Substitutions in a nanobody modelled against a bacterial integron cassette protein

A surface that mixes aromatic and aliphatic side chains with acids and lysines poses a double problem: a binder must cover the nonpolar groups without stranding the charged ones away from water. The site considered here, on a bacterial integron cassette protein, is such a surface, assembled from helix, strand and loop. All structures and binding outcomes below are computational predictions, with no affinity measurements behind them.

Target sequence: MKSKKNGKNTLKVEVQNISRHGFWLFVKDKEYFLTFKQFPWFKEAKVSEIQNVQLNHEHHINWPSLDIDLELEALEKPEKYPMFYK

Starting nanobody sequence: QVQLVESGGGLVQAGGSLRLSCTASGYPFSKLGLAWYRQAPGKERELVAAIDPDGGTNYADSVKGRFTISRDNTKNTVSLQMDSLKPEDTAVYYCNALRFDFERKGLSVFWGQGTQVTVSS

Predicted complex (target, then binder):
Amino acid sequence: MKSKKNGKNTLKVEVQNISRHGFWLFVKDKEYFLTFKQFPWFKEAKVSEIQNVQLNHEHHINWPSLDIDLELEALEKPEKYPMFYK
Amino acid sequence: QVQLVESGGGLVQAGGSLRLSCTASGYPFSKLGLAWYRQAPGKERELVAAIDPDGGTNYADSVKGRFTISRDNTKNTVSLQMDSLKPEDTAVYYCNALRFDFERKGLSVFWGQGTQVTVSS
Repeated sequence: MKSKKNGKNTLKVEVQNISRHGFWLFVKDKEYFLTFKQFPWFKEAKVSEIQNVQLNHEHHINWPSLDIDLELEALEKPEKYPMFYK
Repeated sequence: QVQLVESGGGLVQAGGSLRLSCTASGYPFSKLGLAWYRQAPGKERELVAAIDPDGGTNYADSVKGRFTISRDNTKNTVSLQMDSLKPEDTAVYYCNALRFDFERKGLSVFWGQGTQVTVSS
């Protein structure tokens, strides 16, 4: 059985372990630590807003309550990309 | 959005040199992280070299000592000088930009169309 959707909604994204320095983001089978220093938009956000996250088309991680959109590819290779804007 | 245009590819004999260039537009160039990737037939796209806004560089082990990435913020260009070329360097080379947009709360990746480099033995 095939379709354009193909049932790939099994992919998950979840925020875990919010601390004073950042939070863990679980995407598929990988974990990423997002610091508030690198992503200051989250620093003043409510826990519920940070936890409200979705993975779109296997490429985009979106926080609808905060209007934040990060491309997954940029998170997978942070040591290979230039430092984020300071 | 960010537009990337590559040039400088071509056919070269092993041991030769090529210089790739990529011009970026649509966002302040000095704020972009820039990189070159390549994809050989039947292989996954791989990082070749990257340069951050502050000039810090990172290279794949396979090209260290032979390739040099540089940026010219006055011309909005990132370049890849490729020396001592080997047949194994044959690939489509892609310019890549990382945009951190504080106002739009976004982190995005942009790709050029690619330029073919062919190294003959």

Residues are numbered sequentially along each chain, not by an antibody scheme. Each mutant was built on, and compared with, the running best, initially the starting nanobody.

The first mutant was L34G/L98V/L107D. In CDR3, Leu98 lay against target Tyr81 and Phe84, while Leu107 contacted target Phe39, Leu70, Ala74 and Phe84 and made main-chain hydrogen bonds with Asp69 and Glu71. Leu34 in CDR1 had no persistent target contact. The combination was predicted to destabilize the complex, and no reliable binding mode emerged. A carboxylate among nonpolar groups and near two acids was a plausible cause, although shrinking the other leucines may also have mattered.

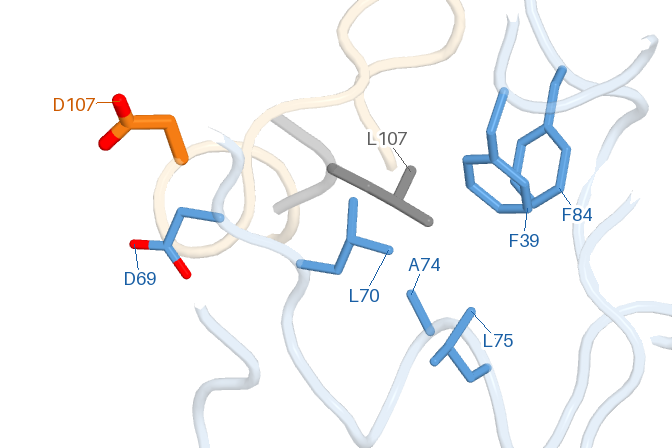
L107D superposed on the starting pose near target Phe39, Leu70, Ala74 and Phe84, with the old side chain gray, the new one orange and target residues blue. Dashes in these pictures mark polar contacts in a single prediction; the text counts only contacts that most of the models share.

G106N/L107E replaced the same Leu107 together with its neighbor Gly106, which only grazed target Trp41 and Asp69. The result was a predicted loss, with the placement of the nanobody uncertain. Glutamate is longer than aspartate but would presumably be just as costly to bury. Its effect could not be separated from that of the asparagine.

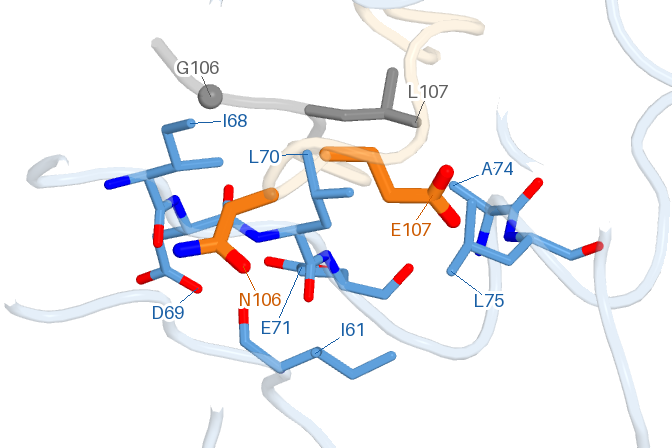
L107E and G106N superposed on the starting pose near target Asp69, Leu70, Glu71 and Ala74.

F100I/K105Y/S108N altered three CDR3 residues. Phe100 rested on target Trp41 and Phe84, and Ser108 brushed target Glu71. Lys105 lay along target Trp41, Asp67 and Ile68, hydrogen-bonded to the backbone of Leu66 and paired its main chain with Asp69. This mutant was expected to form a less stable complex and could not be positioned reliably. Removing a positive charge beside acidic residues may have contributed, as may the changed shape at position 100.

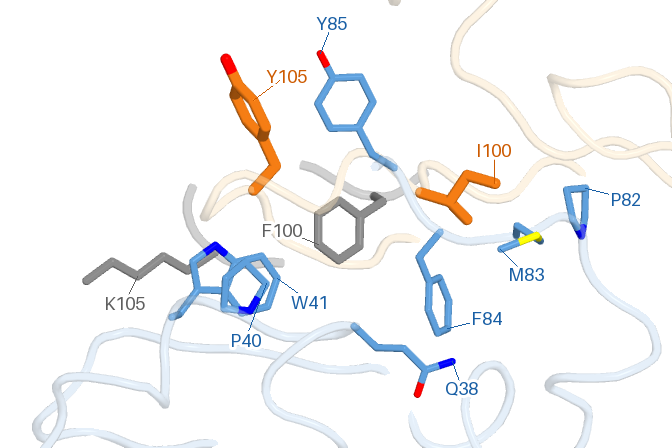
K105Y and F100I superposed on the starting pose, with target Pro40, Trp41, Met83 and Phe84.

D52Y changed a CDR2 aspartate that touched target Pro82. On its own, it was predicted to destabilize the complex. No dependable model of the new contacts was obtained, so crowding of the target loop by the larger ring remained a conjecture.

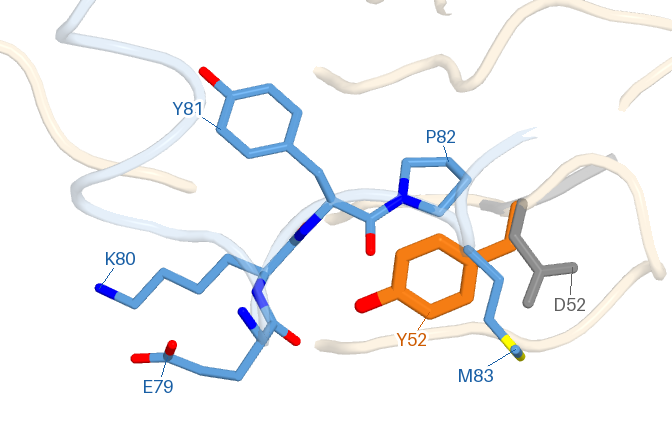
D52Y superposed on the starting pose beside target Lys80, Tyr81, Pro82 and Met83.

L34M/P53T involved Leu34, which had no regular partner on the target, and CDR2 Pro53, which lightly touched target Met83. A large predicted gain followed, and the mutant became the running best. Neither new residue contacted the target consistently, so direct contacts did not explain the result. Replacing proline frees the backbone and methionine can adjust internal packing, so either might have helped the loops settle.

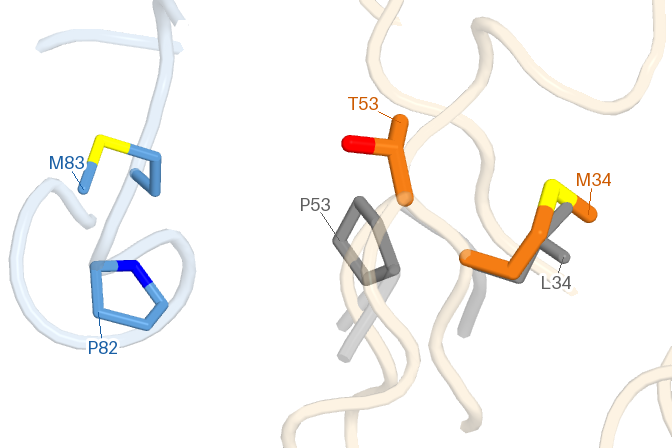
P53T and L34M with target Pro82 and Met83.

F102Y added a hydroxyl to a CDR3 ring that lay against target Pro40 and Trp41, at a position whose backbone hydrogen-bonded to Trp41. Predicted stability was essentially unchanged, and the substitution was not retained. Tyrosine reproduced the same contacts, suggesting that the hydroxyl was tolerated but had little to do.

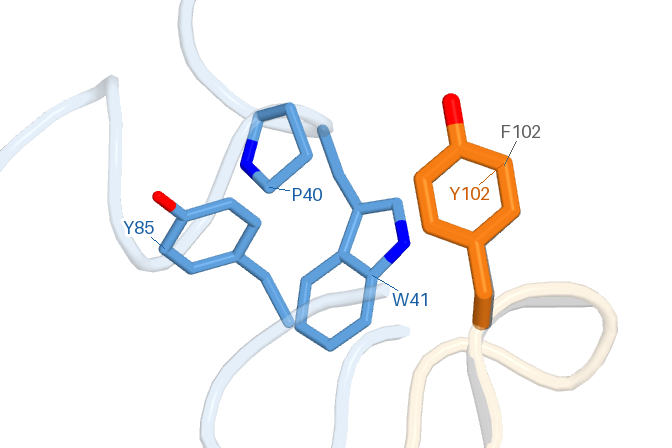
F102Y with target Pro40, Trp41 and Tyr85.

V109T concerned a CDR3 valine that contacted target Glu73 and Ala74 and formed a backbone hydrogen bond to Glu71. The substitution was predicted to stabilize the complex greatly and was carried forward. Thr109 kept these interactions and also reached target Lys77. Elsewhere, nanobody Gly33 and Tyr59 gained backbone hydrogen bonds to target Tyr81 and Lys80, respectively, and nanobody Asn58 met Lys80. Threonine keeps the branched shape of valine while exchanging a methyl for a hydroxyl, which probably suited the charged surroundings and may have improved the seating of the whole nanobody.

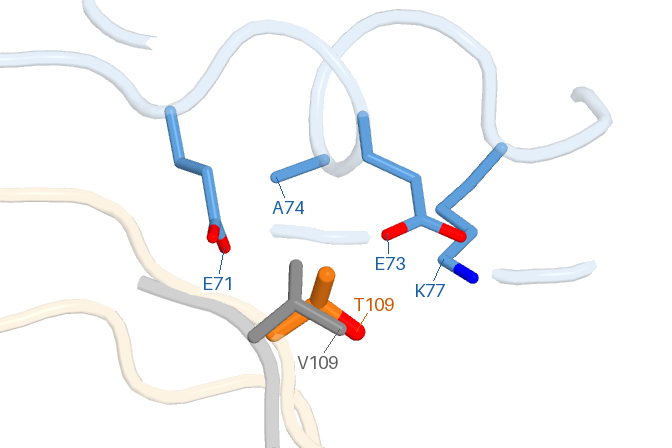
V109T with target Glu71, Glu73, Ala74 and Lys77.

K105Y/S108Y replaced Lys105, still engaged with target Trp41 and residues Leu66 to Asp69, and Ser108, in marginal contact with target Glu71 and Ala74. The predicted loss was large, and no trustworthy complex was found. Both mutants containing Tyr105 had thus fared poorly, consistent with a preference for lysine there, but each carried other substitutions.

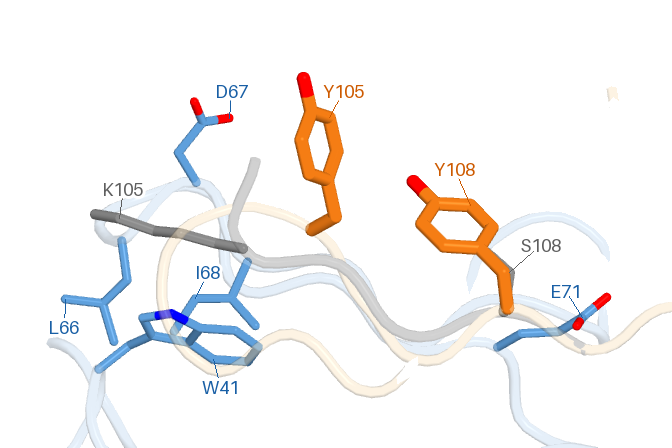
K105Y and S108Y superposed on the pose of the running best, with target Trp41, Leu66, Asp67, Ile68 and Glu71.

Y59S/F102L/L107H spanned CDR2 and CDR3. Tyr59 hydrogen-bonded through its backbone to target Lys80, and Phe102 covered target Pro40 and Trp41. Leu107, still paired with the target strand, now sat among Phe39, Leu70, Ala74 and Met83. Together the substitutions were predicted to destabilize the complex severely, leaving its geometry unresolved. Histidine, like the acids before it, would bring polar atoms into a nonpolar recess, although removal of the two aromatic rings could also have been responsible.

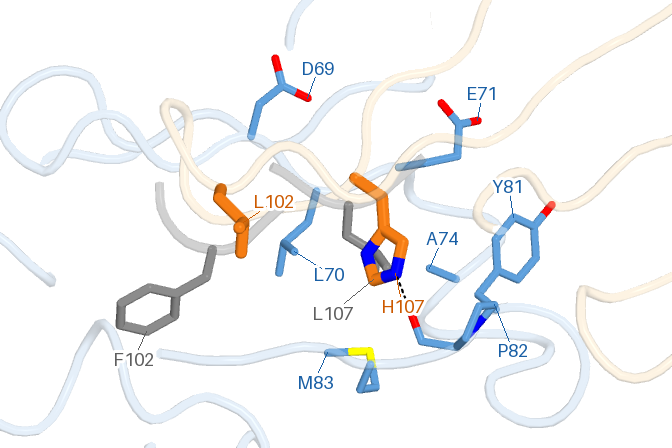
L107H and F102L with target Asp69, Leu70, Glu71, Ala74 and Met83.

In F100L/F102Y/G106S, the outgoing Phe100 contacted target Phe39, Trp41 and Phe84, Phe102 lay on Pro40 and Trp41, and Gly106 skimmed Trp41 and Asp69. This mutant gave a predicted gain and became the running best. Leu100 preserved the aromatic contacts and added target Gln38, Tyr102 behaved like phenylalanine, and Ser106 also came close to target Leu70. Nanobody Leu107 extended its contacts to target Leu75. Since F102Y alone had been neutral, a better fit at position 100 or a less flexible loop at 106 seemed likelier explanations, but neither was isolated.

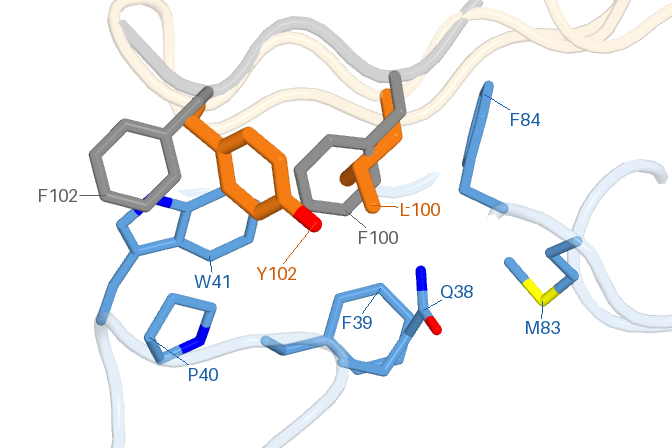
F100L and F102Y with target Gln38, Phe39, Pro40, Trp41 and Phe84.

L100M exchanged the leucine lying among target Gln38, Phe39, Trp41 and Phe84 for an unbranched side chain. The complex was predicted to be less stable. Met100 retained the aromatic neighbors but lost Gln38, which suggested that shape mattered here as well as hydrophobicity.

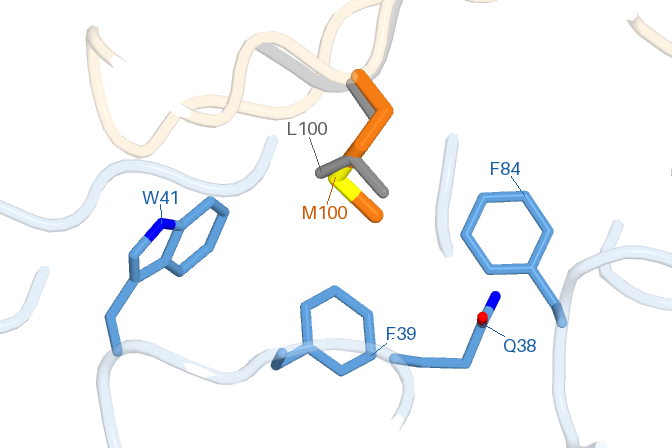
L100M with target Gln38, Phe39, Trp41 and Phe84.

L100I/T109S changed that same leucine along with Thr109, which touched target Glu73, Ala74 and Lys77 and was backbone-bonded to Glu71. These conservative substitutions produced a large predicted loss. Ile100, like methionine, missed Gln38, while Ser109 kept the backbone bond and Ala74 but lost Glu73 and Lys77. Moving the branch point at 100 and deleting the methyl at 109 probably both loosened the fit, in unknown proportions.

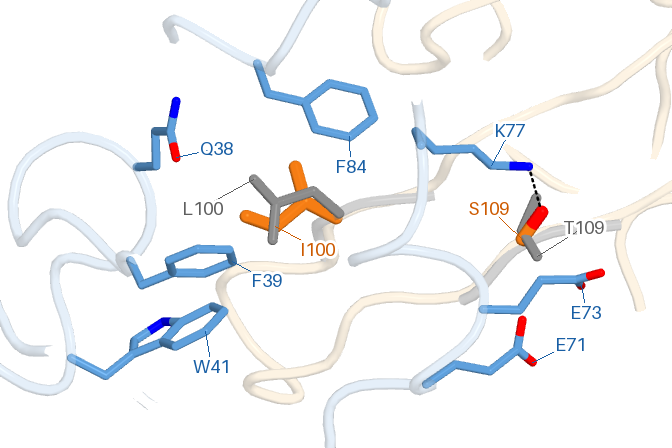
L100I and T109S with target Gln38, Trp41, Phe84, Glu73 and Lys77.

K105S shortened the lysine that ran past target Trp41, Asp67 and Ile68 and hydrogen-bonded to the Leu66 backbone. It was predicted to destabilize the complex. Ser105 still touched Trp41 and Ile68 and kept the main-chain pairing with Asp69, but reached neither Asp67 nor Leu66. The long chain and terminal amine of lysine therefore appeared to contribute, as the tyrosine mutants had hinted.

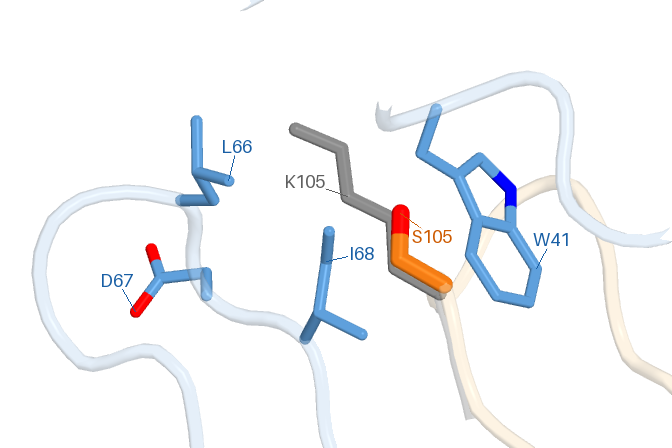
K105S with target Trp41, Leu66, Asp67 and Ile68.

L98F enlarged a side chain that by then sat against target Ala74, Met83 and Phe84. The outcome was a predicted loss. Phe98 kept Ala74 and Phe84 but traded Met83 for Lys77, so the rigid ring may have fitted this nonpolar space less well than leucine.

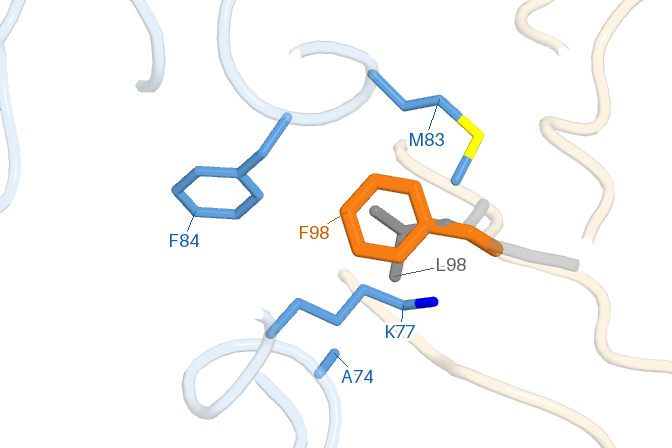
L98F with target Ala74, Lys77, Met83 and Phe84.

D101S/S106K altered two peripheral CDR3 residues, Asp101 just touching target Trp41 and Ser106 grazing Trp41, Asp69 and Leu70. The pair was predicted to destabilize the complex. Both new residues stayed peripheral, and Lys106 formed no salt bridge with Asp69. Nanobody Leu100 exchanged its contact with target Gln38 for one with Tyr85, hinting at an indirect effect on the loop.

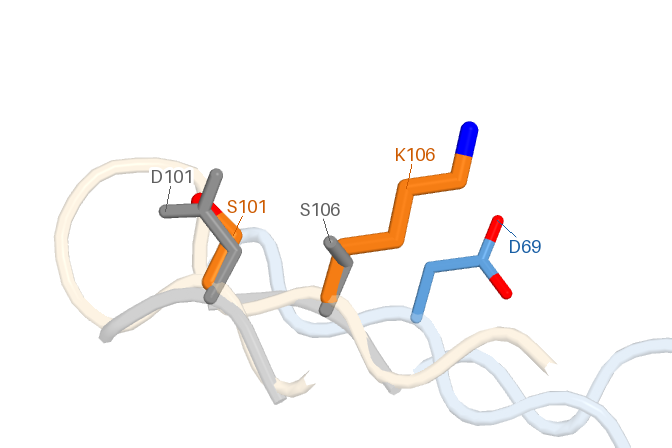
S106K and D101S with target Asp69.

D52K/D54S/D101L removed three nanobody acids. Asp52 no longer had a stable target contact, Asp54 only approached target Lys86, its salt-bridge partner in the starting design, and Asp101 brushed target Trp41. The predicted loss was large. The nanobody shifted, bringing Lys52 against target Met83, while Ser54 had no lasting contact and Leu101 remained marginal. Nanobody Ala35, Tyr37 and Leu47 found new contacts in the target loop, but Leu47 left target Pro78, Asn58 lost its hydrogen bond to the Lys80 backbone, and Leu100 lost Gln38. The added bulk or the more positive charge near a lysine-bearing loop may have driven the rearrangement.

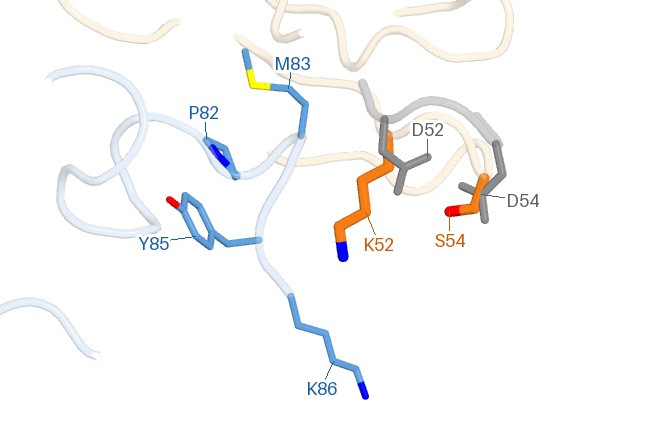
D52K and D54S with target Pro82, Met83, Tyr85 and Lys86.

The best design overall carried L34M/P53T/F100L/F102Y/G106S/V109T. It was predicted to form a much more stable complex than the starting nanobody, with a confidently modelled interface.

Final nanobody sequence: QVQLVESGGGLVQAGGSLRLSCTASGYPFSKLGMAWYRQAPGKERELVAAIDTDGGTNYADSVKGRFTISRDNTKNTVSLQMDSLKPEDTAVYYCNALRLDYERKSLSTFWGQGTQVTVSS

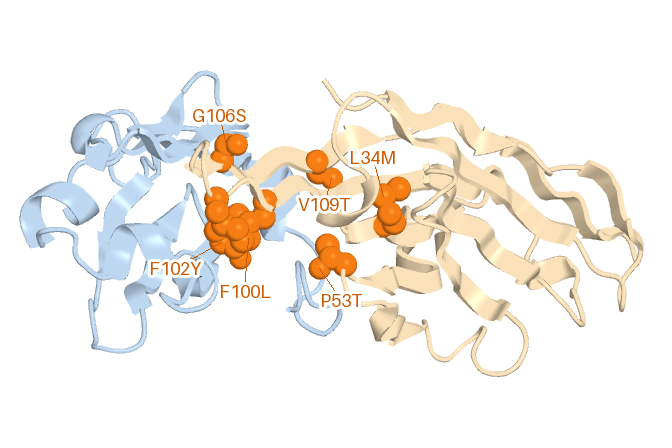
The whole final complex, with the target pale blue, the nanobody pale orange and side chains that differ from the start shown as orange spheres.

The predictions favored a CDR3 that paired its backbone with target Asp69 and Glu71 and presented closely fitting side chains. Leucine suited position 100 among target Gln38, Phe39, Trp41 and Phe84, and position 98 against Ala74, Met83 and Phe84. It also filled the recess around target Phe39, Leu70 and Leu75 from position 107, although alternatives there were tested only in combination. Target Pro40 and Trp41 accepted either phenylalanine or tyrosine at 102. At the polar margins, the models preferred lysine at 105, reaching target Leu66 and Asp67, and threonine at 109, beside Glu73 and Lys77. The Met34/Thr53 pair was favored for reasons that remained unclear. In the final model, nanobody Arg45 and Trp111 also engaged target Glu73, Asn96 bonded to Lys77, and Leu47, Ala50, Thr53 and Asn58 supported the target loop from Pro78 to Phe84.

Single substitutions argued against tyrosine at 52, phenylalanine at 98, methionine at 100 and serine at 105. With less certainty, the combined mutants argued against charged or polar residues at 107, tyrosine at 105, isoleucine at 100, serine at 109, lysine at 106 and wholesale removal of the loop aspartates.